The binder covered a largely helical surface of a bacterial HTH hxlR-type domain-containing protein, where hydrophobic side chains lay alongside several arginines. It was a 92-residue minibinder that faced this surface mainly with its third and fourth helices. All structures and binding outcomes were computed with a model, not measured.

Target sequence: MPEDALTPDVMSANCPSRLVLRQLTSRWGFLVLLALKDGTMRFAEIRRRIDGISERMLSETLGNLVAIGLIRRQDHNEVPPRVDYTLTPLGEEAARRLRHLADWIEHSLPDFAPGPAEA

Starting binder sequence: SEEERQRHLARIEELLREMIRAVREGDAERMAELAREITEEEAAALGPQSALEAAAVFALVASLFAQGTPEARELQVELLENMEEEVERERQ

Each mutant was built from and compared with the baseline, the best design up to that point. All swaps were in the binder.

## Mutant 1: Gln67 and Val87

With asparagine in place of Gln67 and alanine in place of Val87, the binder's hold was predicted to stay about the same. Before and after, position 67 only grazed target Met11 and position 87 only grazed target Arg27, so shortening them probably sacrificed little. Neither swap was kept.

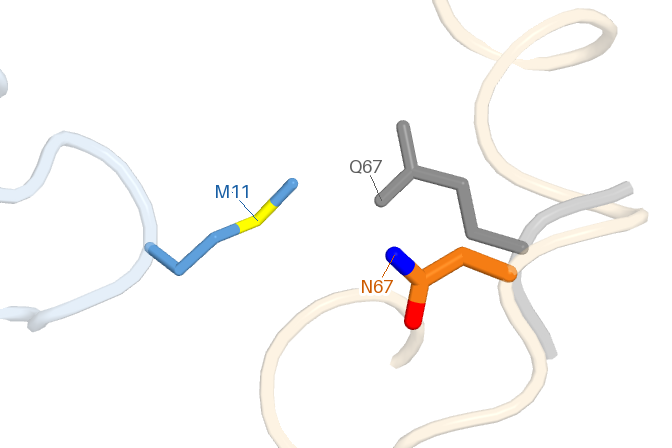
Asparagine in place of Gln67 near target Met11, with the old side chain gray, the new one orange and target residues blue. Each close-up shows one of several predicted models, with close polar atoms joined by dashes; only those that persist from model to model count as bonds in the text.

## Mutant 2: Arg89

Predicted affinity decreased with tyrosine in place of Arg89. Tyrosine still rested against target Met57 and removed a like-charge approach to target Arg56, but it gave up the salt bridge to target Glu60. That bridge apparently outweighed the repulsion, although binder Glu78 also lost packing against target Arg18.

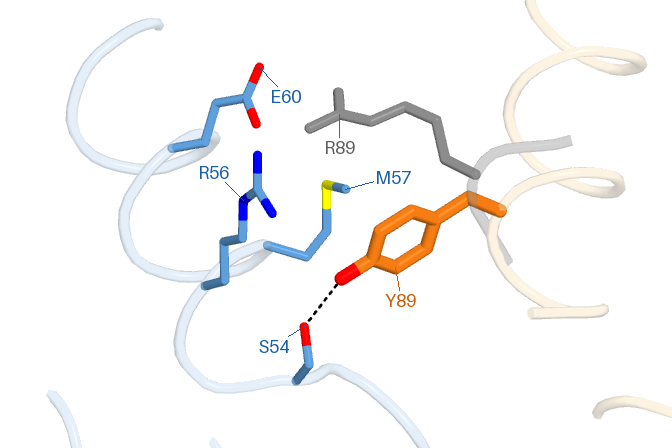
Tyrosine in place of Arg89, with target Arg56, Met57 and Glu60.

## Mutant 3: Val87

In the model, tryptophan in place of Val87 appeared to compromise binding severely. Valine had only brushed target Arg27, and the mutant could not be placed reliably on the target. The large indole may not have fitted there.

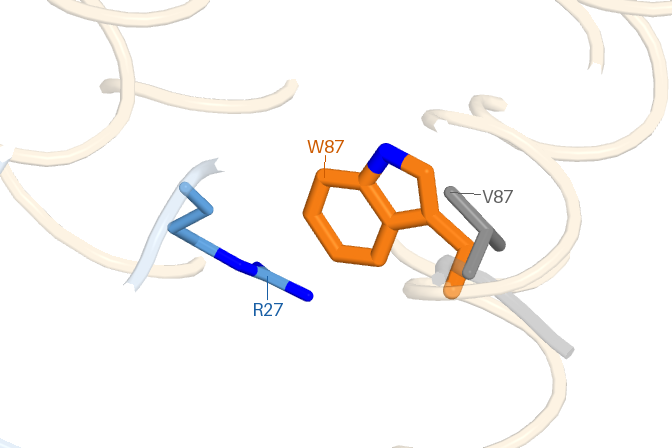
Tryptophan in place of Val87, with target Arg27.

## Mutant 4: Gln49

With asparagine in place of Gln49, the predicted hold loosened greatly. Both residues touched target Leu31, but only glutamine hydrogen-bonded to the backbone of target Arg49 and Asp51. An amide one methylene shorter probably could not reach that loop. Packing also lapsed between binder Ala55 and target Ile105, and between binder Glu78 and target Arg18.

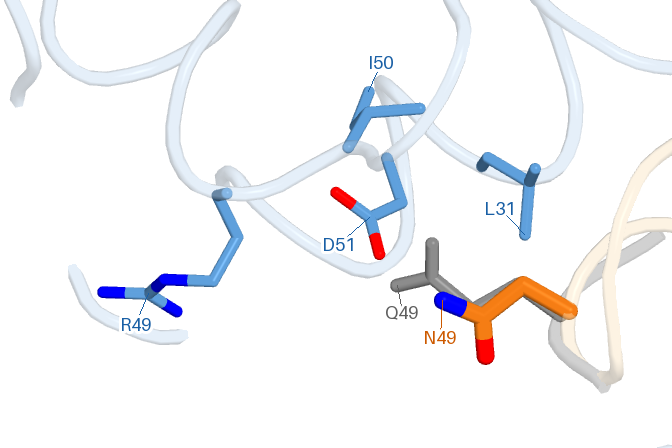
Asparagine in place of Gln49, with target Leu31, Arg49 and Asp51.

## Mutant 5: Leu60 and Leu75

Computed affinity fell sharply with arginine in place of Leu60 and lysine in place of Leu75. Leu60 had skimmed target Leu21 and Thr25, while Leu75 had nestled against target Met11, Arg18 and Leu21. No dependable complex emerged. Positive charges plausibly suited this partly nonpolar, arginine-flanked patch poorly, but neither swap was tested alone.

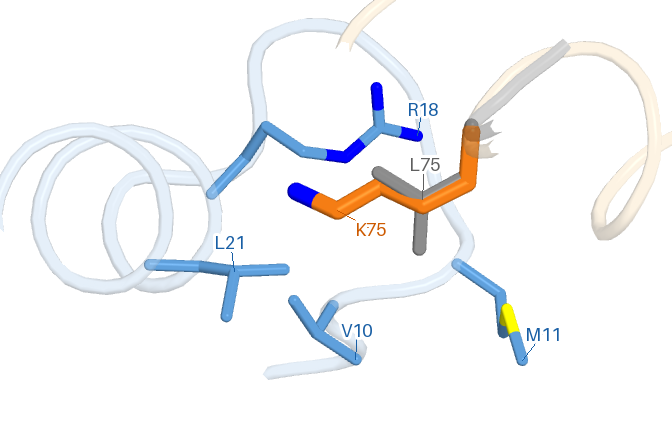
Lysine in place of Leu75, laid onto the earlier design's pose, with target Met11, Arg18 and Leu21.

## Mutant 6: Val87

Tyrosine in place of Val87 appeared to weaken modelled binding substantially. The ring engaged target Arg27 more fully than valine had, and binder Phe58 gained contact with target Phe112, so the contacts did not explain the loss. Taken with the tryptophan result, it suggested that position 87 tolerated large aromatics poorly.

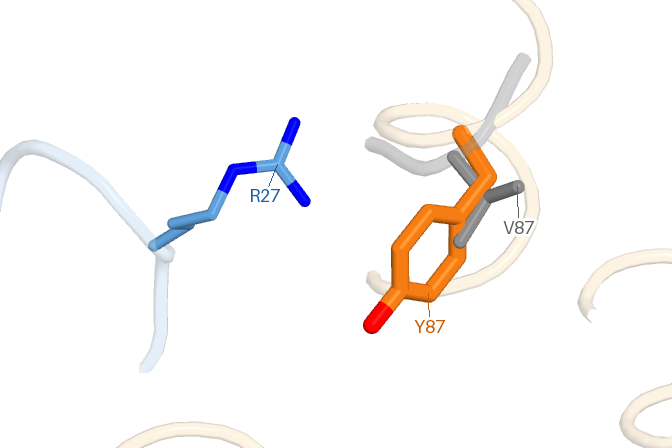
Tyrosine in place of Val87, with target Arg27.

## Mutant 7: Ala32 and Glu90

With phenylalanine in place of Ala32 and proline in place of Glu90, the hold was expected to loosen drastically. Ala32 had touched target Pro114, and Glu90 had lain against target Trp28 and hydrogen-bonded to it. The mutant's position on the target was uncertain. Proline could have removed that bond and distorted helix 4, or phenylalanine could have crowded the target.

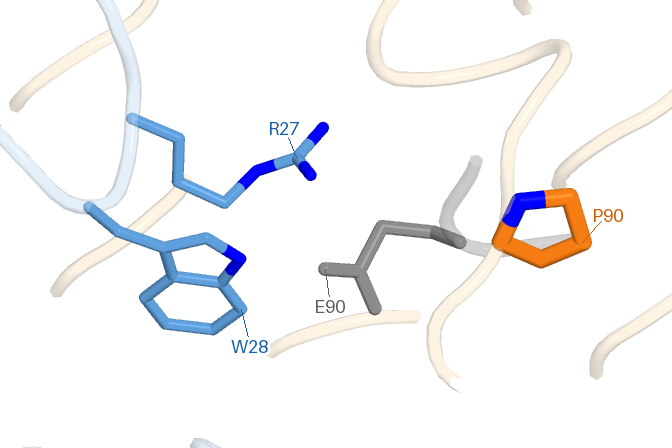
Proline in place of Glu90, with target Arg27 and Trp28.

## Mutant 8: Ala35 and Gln49

Predicted affinity decreased with valine in place of Ala35 and aspartate in place of Gln49. Valine firmed up a marginal contact with target Phe112. Aspartate, like asparagine, kept target Leu31 but lost the backbone hydrogen bonds, and binder Ala55 again left target Ile105. This repetition pointed to the shorter side chain at 49, though the swaps were not separated.

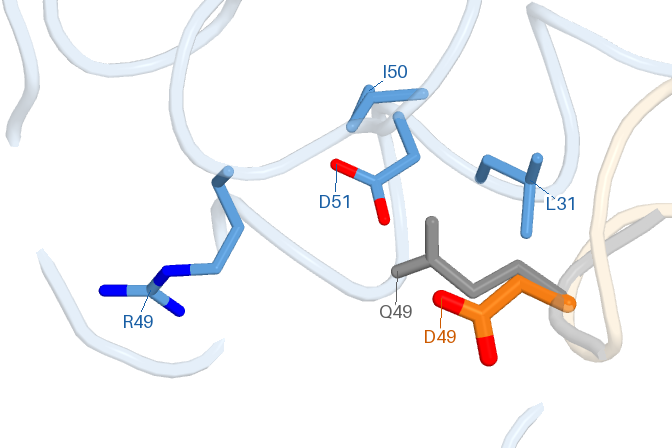
Aspartate in place of Gln49, with target Leu31, Arg49 and Asp51.

## Mutant 9: Glu53 and Val87

Lysine in place of Glu53 with glycine in place of Val87 appeared to impair computed binding severely. Glu53 had contacted target Ser26, Arg27 and Phe30 and hydrogen-bonded to the Arg27 backbone. The model found no trustworthy arrangement for the mutant. Repulsion between lysine and target Arg27, or a helix destabilized by glycine, could have been responsible.

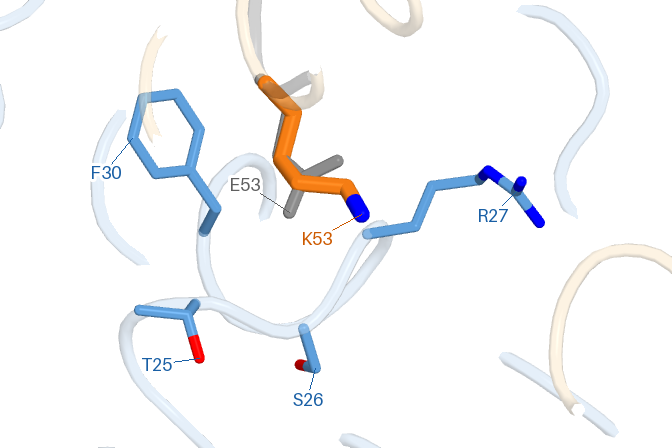
Lysine in place of Glu53, with target Ser26, Arg27 and Phe30.

## Mutant 10: Ala43 and Ala59

With glutamine in place of Ala43 and valine in place of Ala59, the predicted hold tightened. Position 43 made no consistent target contact in either form. Position 59 extended its reach from target Trp104 to Ile105 and Phe112 as well, while binder Asn82 lost packing against target Arg22. Better filling of a hydrophobic patch was the likelier cause, although valine was not tested alone. Both swaps entered the baseline.

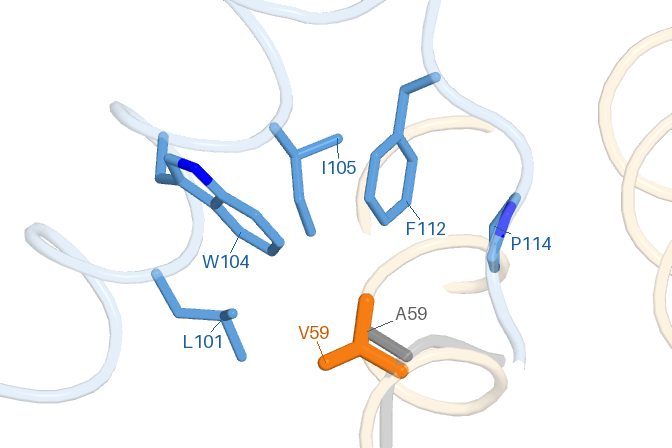
Valine in place of Ala59, with target Trp104, Ile105 and Phe112.

## Mutant 11: Glu53

Modelled affinity increased greatly with tryptophan in place of Glu53. Tryptophan retained contact with target Ser26, Arg27 and Phe30, added Thr25, and hydrogen-bonded to the backbone of Thr25 and Ser26 instead of Arg27. The indole probably suited this site by combining a broad nonpolar face with a hydrogen-bond donor.

Nearby, binder Ser50 gained a hydrogen bond and binder Glu86 a salt bridge to target Arg27, while binder Leu52 reached target Phe30. This mutant became the baseline.

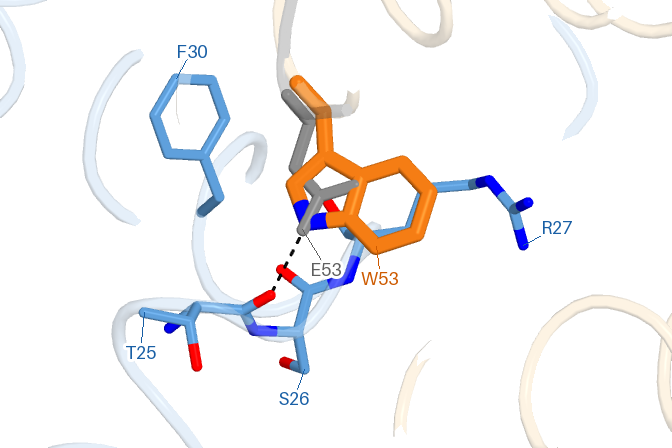
Tryptophan in place of Glu53, with target Thr25, Ser26, Arg27 and Phe30.

## Mutant 12: Ala56

Isoleucine in place of Ala56 appeared to compromise predicted binding. It added target Ala102 and Ile105 to alanine's contacts with Phe30 and Leu101, but binder Val59 lost the contact it made with target Leu101 in the baseline. The extra bulk may have wedged apart surfaces that already fitted.

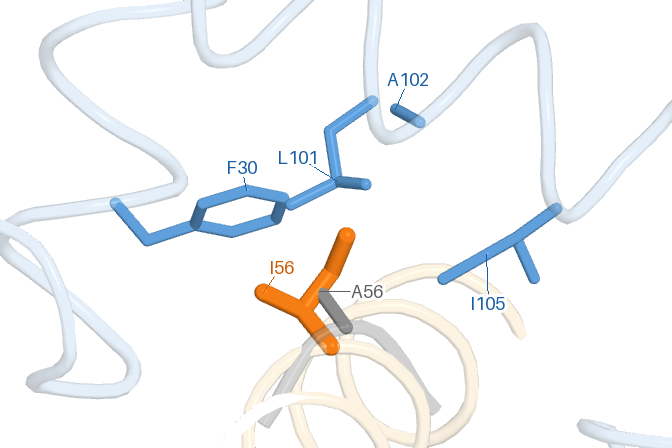
Isoleucine in place of Ala56, with target Phe30, Leu101, Ala102 and Ile105.

## Mutant 13: Gln76

With methionine in place of Gln76, the hold was expected to remain much the same. Neither residue engaged the target consistently, so the added hydrophobicity presumably found no partner. The baseline stood.

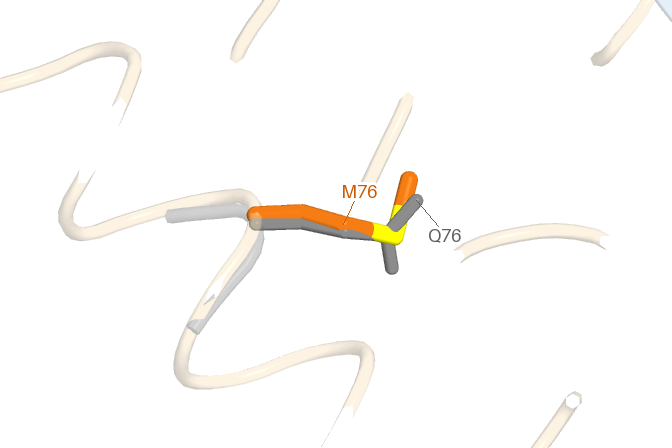
Methionine in place of Gln76, with no target residue close enough to draw.

## Mutant 14: Pro48 and Glu84

Computed affinity was roughly maintained with alanine in place of Pro48 and isoleucine in place of Glu84. Neither original residue had a lasting target contact. Alanine just reached target Glu118, isoleucine stayed unengaged, and binder Leu52 lost target Phe30 at no evident cost. Neither swap was kept.

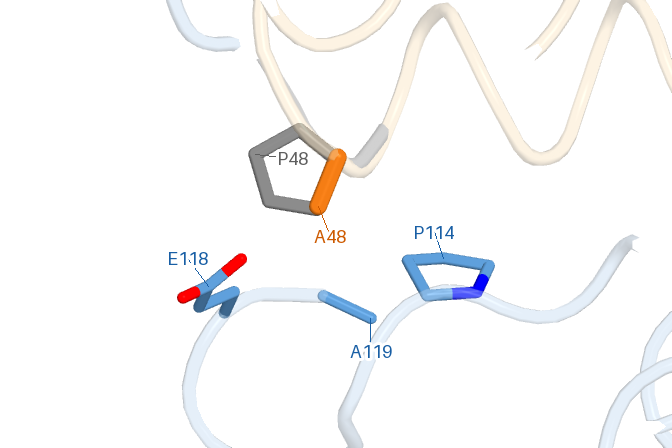
Alanine in place of Pro48, with target Pro114, Glu118 and Ala119.

## Mutant 15: Phe65

Aspartate in place of Phe65 appeared neutral for modelled binding. Both side chains lay outside the interface, which probably explained why so large a chemical change mattered so little. It was not retained.

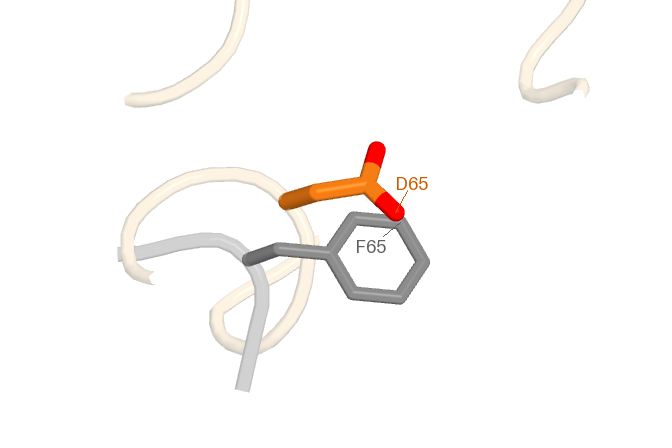
Aspartate in place of Phe65, with no target residue close enough to draw.

## Mutant 16: Ala56 and Val59

With serine in place of Ala56 and alanine in place of Val59, the predicted hold loosened. Serine still met target Phe30 and Leu101, but brought a hydroxyl into nonpolar surroundings. Position 59 kept target Ile105 and lost Leu101 and Trp104. Either swap could have been costly, and a new salt bridge from binder Glu90 to target Arg27 did not compensate.

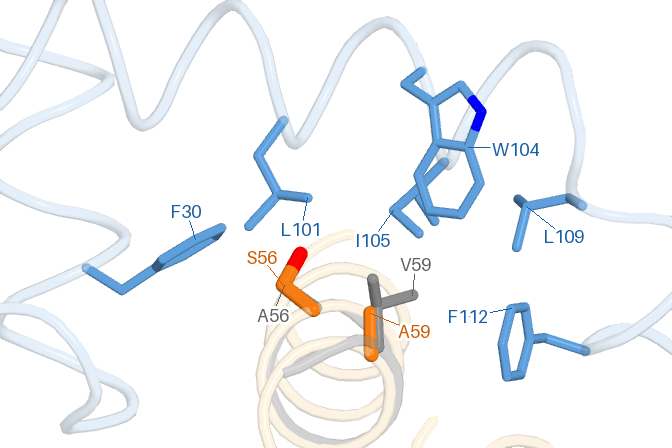
Serine in place of Ala56 and alanine in place of Val59, with target Phe30, Leu101, Trp104 and Ile105.

## Mutant 17: Gln43 and Ala72

Expected affinity decreased with isoleucine in place of Gln43 and isoleucine in place of Ala72. In this baseline, Gln43 rested against target Pro114 and Ala72 lightly touched target Met11. Neither isoleucine maintained its predecessor's contact, and their individual effects remained unresolved.

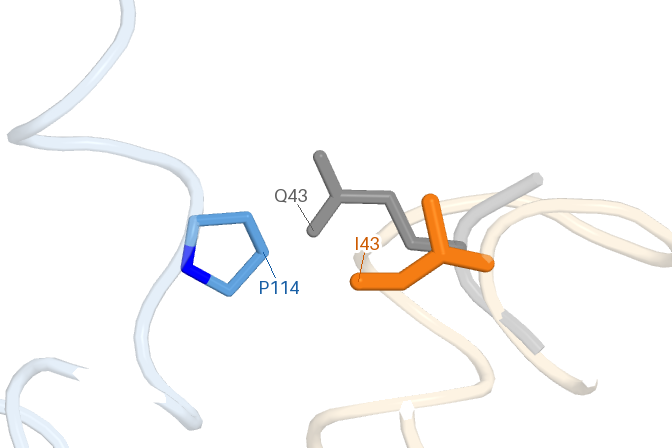
Isoleucine in place of Gln43, with target Pro114.

## Mutant 18: Met19 and Pro48

Histidine in place of Met19 with alanine in place of Pro48 appeared to leave predicted binding about the same. Neither position contacted the target persistently, before or after, consistent with the earlier tolerance of alanine at 48. The baseline was unchanged.

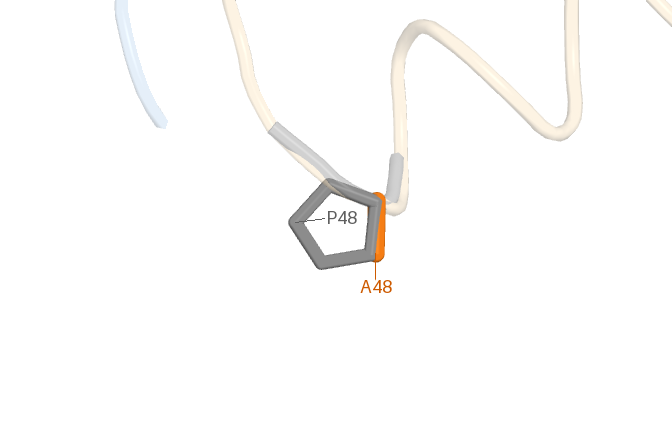
Alanine in place of Pro48, with no target residue close enough to draw.

## Design and target preferences

The best design was mutant 11, carrying glutamine in place of Ala43, tryptophan in place of Glu53 and valine in place of Ala59. Its interface was modelled with confidence, and it was predicted to bind far better than the start.

Final binder sequence: SEEERQRHLARIEELLREMIRAVREGDAERMAELAREITEEEQAALGPQSALWAAAVFVLVASLFAQGTPEARELQVELLENMEEEVERERQ

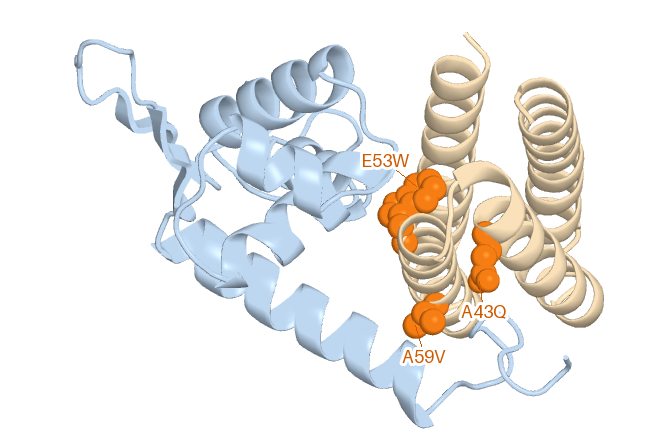
The final complex, with the target pale blue, the binder pale orange and the side chains that differ from the start as orange spheres.

On helix 3, the predictions favored tryptophan at 53 against target Thr25 to Phe30, and glutamine at 49, long enough to hydrogen-bond to the backbone of target Arg49 and Asp51. The target's hydrophobic patch around Leu101, Trp104 and Ile105 appeared best served by closely fitted nonpolar residues: small alanine at 56 and probably valine at 59, alongside Leu52 and Ala55.

On helix 4, the predictions favored arginine at 89 opposite target Glu60. The best design also retained Leu75 against target Met11 and Leu21, Glu90 against target Trp28, and Glu42, Glu78, Glu85 and Glu86 paired with target arginines, though none of these was tested singly.

The predictions argued against large aromatics at 87, shorter side chains at 49 and added bulk at 56. Paired swaps also cautioned, less conclusively, against positive charge at 53, 60 or 75 and proline at 90. Swaps outside the interface generally offered no predicted gain.